User: What surface does this minibinder cover on its target, glutathione peroxidase?

Target: MSEFYKLSPKDKKGEPFPFSQLEGKVVLIVNVASKCGFTPQYEELEALYKKYKDQGLVVLGFPCNQFGSQEPGSDEEIGQFCQLNYGVSFPVLKKVDVNGGNADPVYEYLKSQKSGLLGFRGIKWNFEKFLVDKKGVVQQRYSSLTKPSSLDSAIADLLKA

Starting binder: DRFYRPYRRYMDRLLRVYQAAIQEDPDTYPDYAGMMQAIYEEAIEHLERYYERQRRRGDPNADRDYRRDRRQVTRLHRSRMRALRRTYERRLRQ

Model: It covers a patch made mostly of loops. The target offers hydrophobic side chains at F38, L117, L118, F120, W125 and L145, along with polar groups at Q70, K124 and the loop backbone. The binder meets them with its first and second helices. The structures and binding effects described here may be plausible, but all are computed, not measured.

User: Is E to L at binder position 42 predicted to harm or help the complex?

Model: The binder's E42, in helix 2, lies against target F120 and K124, forms a salt bridge with that lysine, and hydrogen bonds to the backbone of target R121 and G122. The swap is predicted to be very harmful, and the mutant cannot be placed reliably on the target. Leucine can form neither the salt bridge nor the hydrogen bonds, which probably explains the loss.

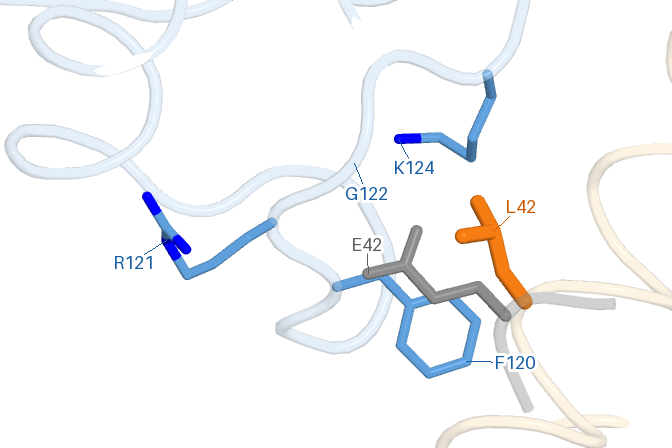
E to L at position 42, with the old side chain in gray, the new one in orange, and target F120, R121, G122 and K124 in blue. In every panel, a dashed line is a polar contact in that particular model; only those that persist from model to model count as bonds in the text.

User: Does M to R at position 81 reduce the binder's predicted hold?

Model: The binder's M81 sits in helix 3 and has no lasting contact with the target. No, the modelled hold is about the same. Arginine does not engage the target either, and the starting design remains the running best.

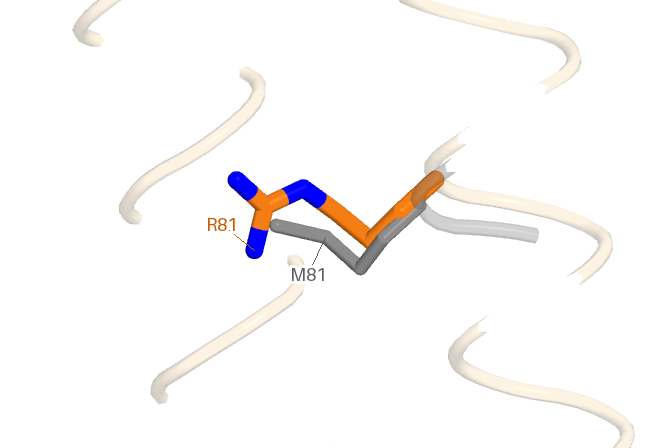
M to R at position 81, with no target residue near enough to draw.

User: Is the mutant with R to E at position 56 expected to bind more tightly than the running best?

Model: The binder's R56 is in helix 2, outside the interface. No, it is expected to bind about as tightly. Glutamate also stays off the target, which may be why reversing the charge matters so little. The swap is not kept.

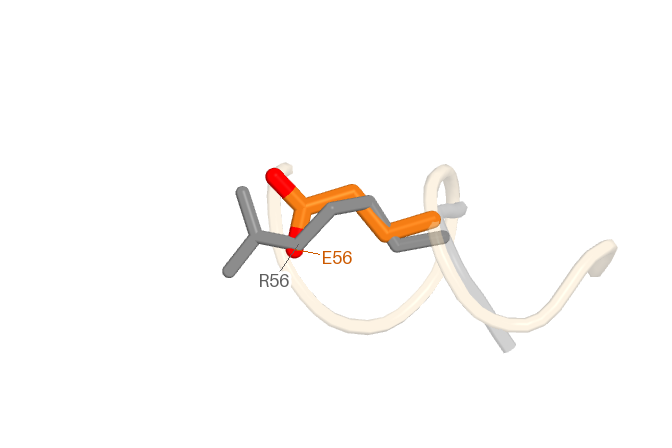
R to E at position 56, with no target residue close enough to show.

User: Predicted gain, loss or no change from P to R at position 6 together with M to R at position 81?

Model: The binder's P6, in helix 1, only grazes target L118, while its M81 is off the interface. A predicted gain, and both swaps enter the running best. Binder R6 now rests on target L118, and binder I39 picks up target L117. Position 81 still has no steady contact and its swap is neutral alone, so position 6 is the likelier source. Arginine's long stem may cover the leucine better, and removing proline may steady the helix.

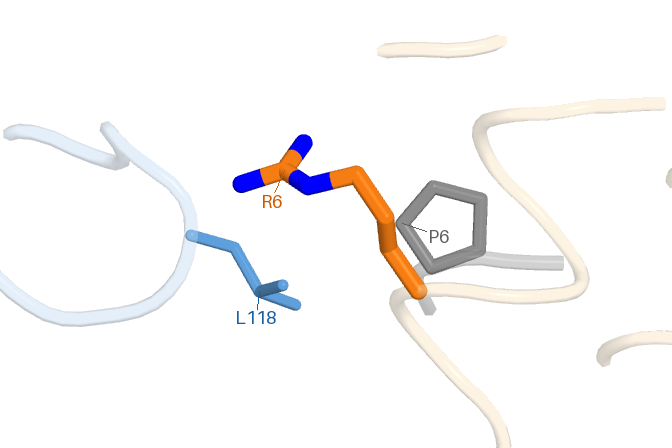
P to R at position 6, beside target L118.

User: Statement: A to Y at position 38 would impair predicted recognition of the target. True?

Model: The binder's A38, in helix 2, sits against target K124. True, recognition is predicted to suffer, so alanine stays. Tyrosine trades that contact for target F67 and W125 and a hydrogen bond to the backbone of target Q66. These new contacts do not explain the loss, though the bulky ring may disturb how the helix sits.

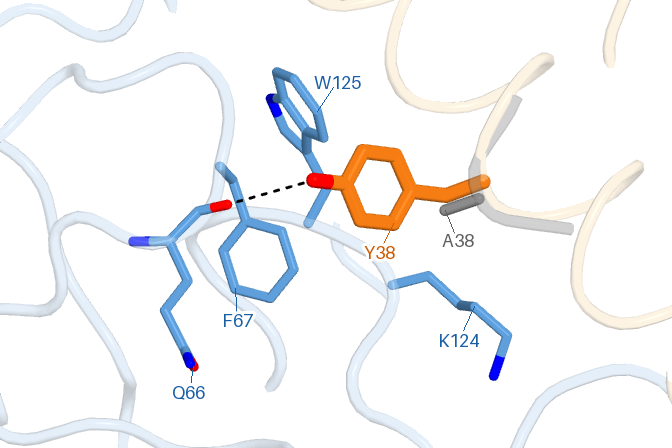
A to Y at position 38, with target Q66, F67, K124 and W125.

User: True or false: R to A at position 6 plus E to L at position 42 would cost some predicted binding.

Model: Binder R6 leans on target L118, and binder E42 makes its polar links to target R121, G122 and K124. True, binding is predicted to fall, and neither swap is kept. Alanine hardly reaches L118, while leucine touches target F120 and K124 without any polar bonds. Binder Y18, A38 and A43 also lose target L145, K124 and F120, respectively. The swap at 42 is a likely contributor, being harmful alone, but the alanine's share is unclear.

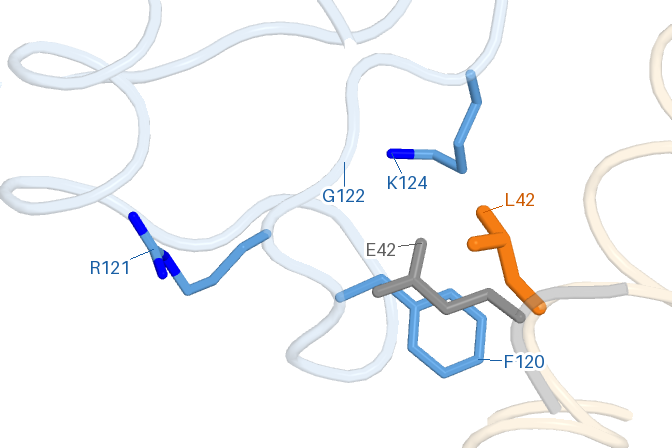
E to L at position 42, with target F120, R121, G122 and K124.

User: Is M to N at position 35 helpful or harmful in the predictions?

Model: The binder's M35, in helix 2, nestles among target F38, W125, S144 and L145. The swap is predicted to be severely harmful, with no dependable bound arrangement. Short, polar asparagine probably cannot fill this largely hydrophobic hollow, and methionine stays.

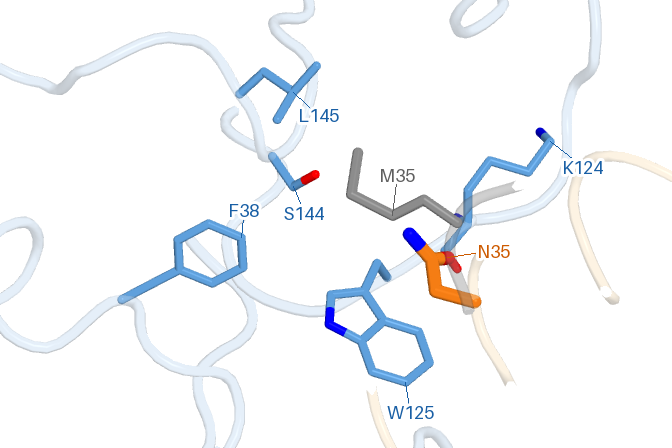
M to N at position 35, amid target F38, K124, W125, S144 and L145.

User: Does T to M at position 28 loosen the modelled hold on the target?

Model: The binder's T28, early in helix 2, touches target G37. No, the predicted hold becomes firmer, and this mutant is the new running best. Methionine keeps G37 and also reaches target F38, although binder D31 loses its own contact with that ring. A longer, flexible, nonpolar side chain plausibly covers the aromatic surface better.

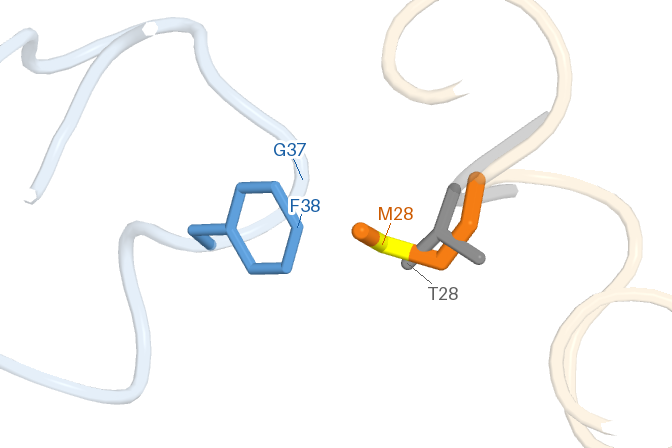
T to M at position 28, next to target G37 and F38.

User: Does M to L at position 35 give tighter predicted binding than the running best?

Model: This again replaces the methionine lying among target F38, W125, S144 and L145. No, predicted binding is far weaker, and the swap is dropped. Leucine contacts target K124 and W125 but misses F38, S144 and L145. Taken with the asparagine mutant, this suggests that the site needs methionine's unbranched reach, and that hydrophobicity alone is not enough.

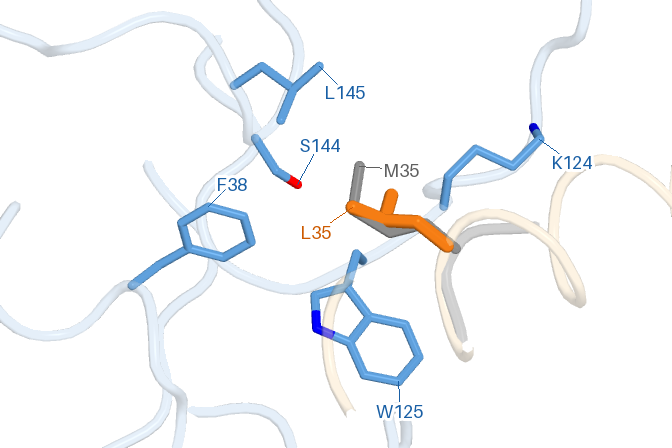
M to L at position 35, amid target F38, K124, W125, S144 and L145.

User: R to G at position 6 with D to V at position 31: computed gain, loss or no change?

Model: In the running best, binder R6 just brushes target L118. Binder D31, in helix 2, lies against target W125 and hydrogen bonds to it, to target Q70 and to the backbone of target G37. A large computed loss, with no trustworthy placement on the target, so both swaps are discarded. Valine cannot make those hydrogen bonds, and glycine may loosen helix 1, but this mutant does not separate the effects.

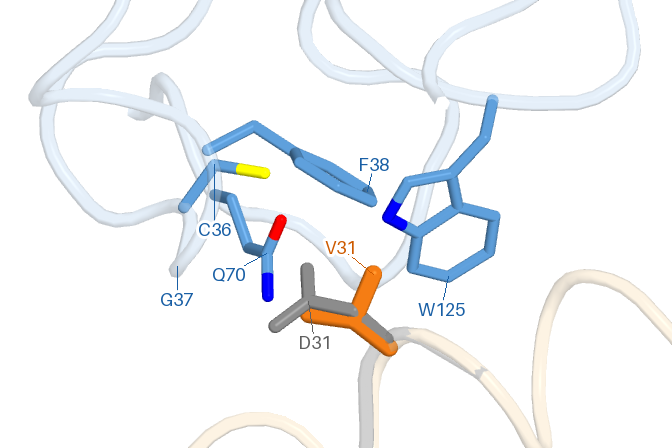
D to V at position 31, with the mutant laid onto the earlier design's pose near target C36, G37, F38, Q70 and W125.

User: D to Q at position 31 with A to V at position 38 would impair modelled recognition. Is that true?

Model: Binder D31 bonds to target G37, Q70 and W125, and binder A38 touches target K124. True, modelled recognition is greatly impaired, and the running best stands. Glutamine keeps the hydrogen bond to W125 and still touches G37, but the bonds to G37 and Q70 are gone. Valine contacts K124 and W125. Elsewhere, binder Y7 loses target L118, and binder E42 no longer packs against K124. The larger side chains may shift the binder, though neither can be blamed alone.

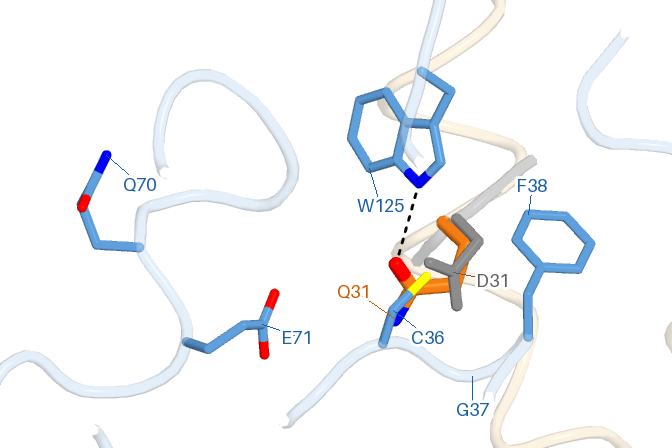
D to Q at position 31, with target residues including G37, Q70 and W125.

User: True or false: R to N at position 2 is expected to cost some binding.

Model: The binder's R2, at the start of helix 1, has no persistent partner on the target. False, predicted binding is retained. Asparagine finds no partner either, and the swap is not carried forward.

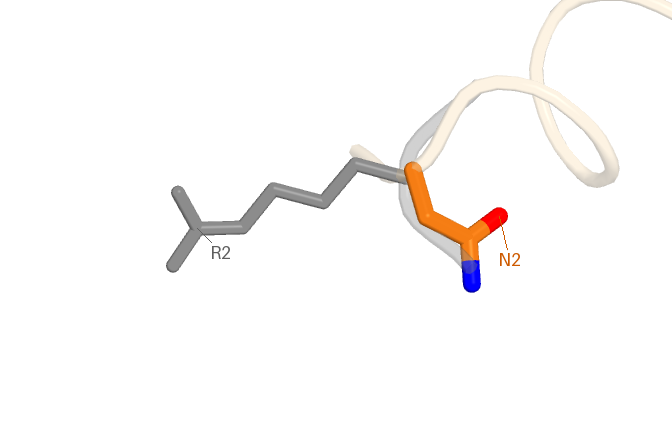
R to N at position 2, with no target residue within drawing range.

User: Do the predictions make D to L at position 31 harmful or helpful?

Model: The binder's aspartate here hydrogen bonds to target G37, Q70 and W125. Very harmful, in the predictions, and no convincing complex emerges. Leucine branches much as aspartate does but cannot accept hydrogen bonds, so it probably leaves those polar groups unsatisfied. Aspartate stays.

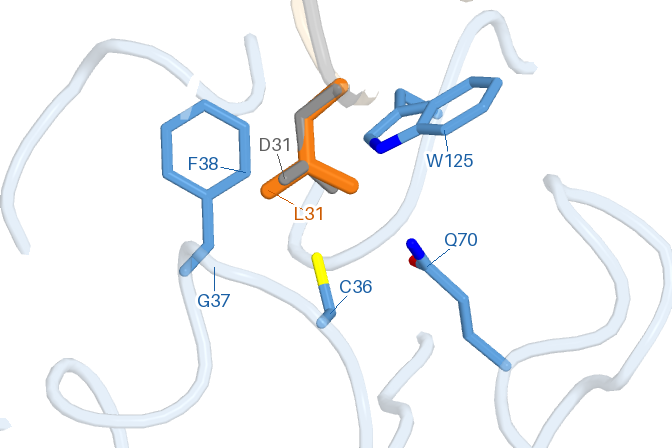
D to L at position 31, with the mutant overlaid on the earlier design's pose beside target C36, G37, F38, Q70 and W125.

User: Does D to W at position 31 reduce the expected hold?

Model: Besides making its hydrogen bonds, binder D31 rests against target W125. Yes, the expected hold is sharply reduced, and the mutant, whose position on the target is uncertain, is set aside. Tryptophan is probably too bulky, and it lacks the carboxylate. Every replacement so far fits a need for a short hydrogen bond acceptor here.

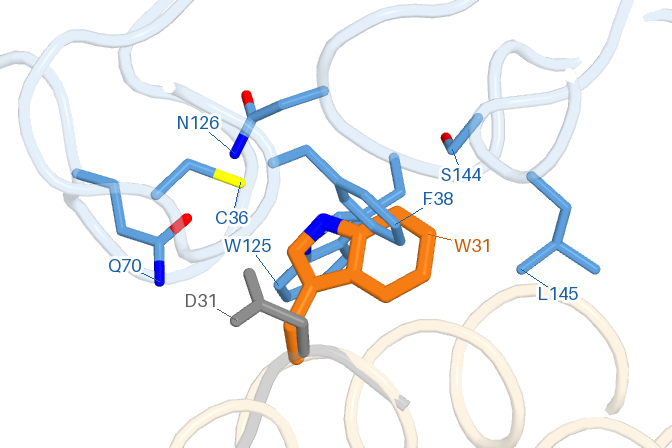
D to W at position 31, with the mutant superimposed on the earlier design's pose near target C36, F38, Q70, W125, N126, S144 and L145.

User: Is the mutant with Y to R at position 10 and I to V at position 39 predicted to bind more tightly than the running best?

Model: Binder Y10, in helix 1, lies on target L117 and L118, while binder I39, in helix 2, meets target L117 and K124. No, it is predicted to bind about as tightly, and neither swap is adopted. Both new residues keep the same partners. Arginine's stem and the smaller valine may supply enough nonpolar surface, though opposing effects could also cancel.

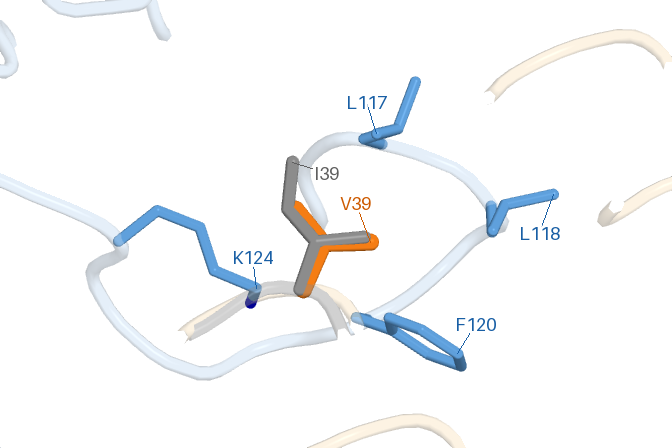
I to V at position 39, with target L117, L118, F120 and K124.

User: Gain, loss or no change in predicted binding from Y to E at position 10?

Model: The binder's tyrosine covers target L117 and L118. A predicted gain, making this the running best. Glutamate touches the same leucines, so the contacts do not explain the improvement. Its negative charge might suit the arginine-rich helix around it, a benefit neither tyrosine nor arginine would offer, but that is conjecture.

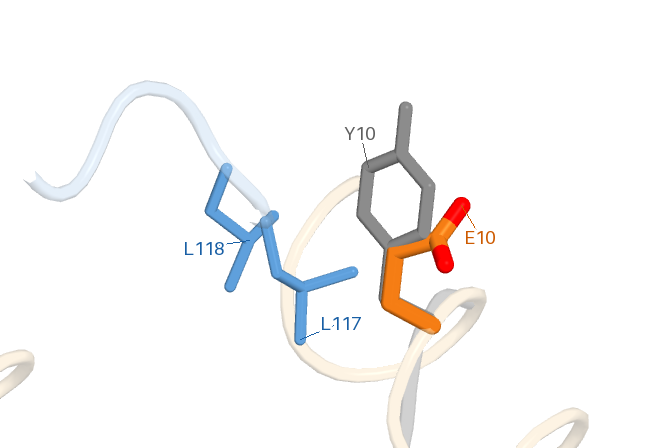
Y to E at position 10, beside target L117 and L118.

User: Statement: H to Y at position 46 would impair computed recognition. True?

Model: The binder's H46, in helix 2, rests against target F120. Not true, computed recognition stays steady. Tyrosine meets F120 as well, suggesting that either ring serves, and histidine is retained.

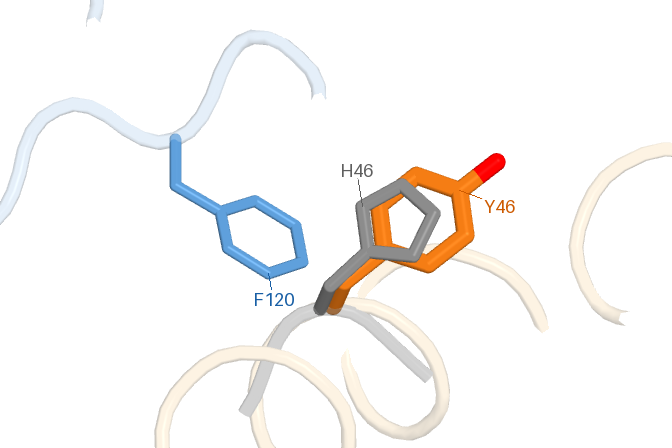
H to Y at position 46, next to target F120.

User: Which design comes out best overall?

Model: The best carries P to R at position 6, Y to E at position 10, T to M at position 28 and M to R at position 81. It is predicted to bind far better than the start, with a confidently modelled interface.

Its sequence: DRFYRRYRREMDRLLRVYQAAIQEDPDMYPDYAGMMQAIYEEAIEHLERYYERQRRRGDPNADRDYRRDRRQVTRLHRSRRRALRRTYERRLRQ

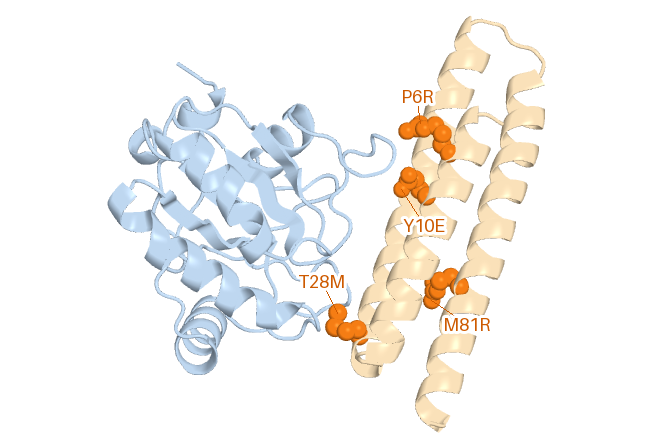
The whole final complex, with the target in pale blue, the binder in pale orange and the side chains that differ from the start as orange spheres.

User: What does this target want from a binder?

Model: The predictions favor an interface carried by binder positions 31, 35 and 42, all on helix 2. Position 31 needs a short acceptor, aspartate, for target G37, Q70 and W125. Position 35 needs methionine's flexible, nonpolar reach toward target F38, W125 and L145. Position 42 needs glutamate to pair with target K124 and bond to the backbone of target R121 and G122.

Around that core, they favor methionine at binder position 28 over target F38, glutamate at 10 beside target L117 and L118, and probably arginine at 6 against L118. Histidine or tyrosine suits position 46, and the single swaps off the interface change little. The predictions argue against hydrophobic replacements for the acids at 31 and 42, shorter or branched side chains at 35, and a bulky ring in place of alanine at 38.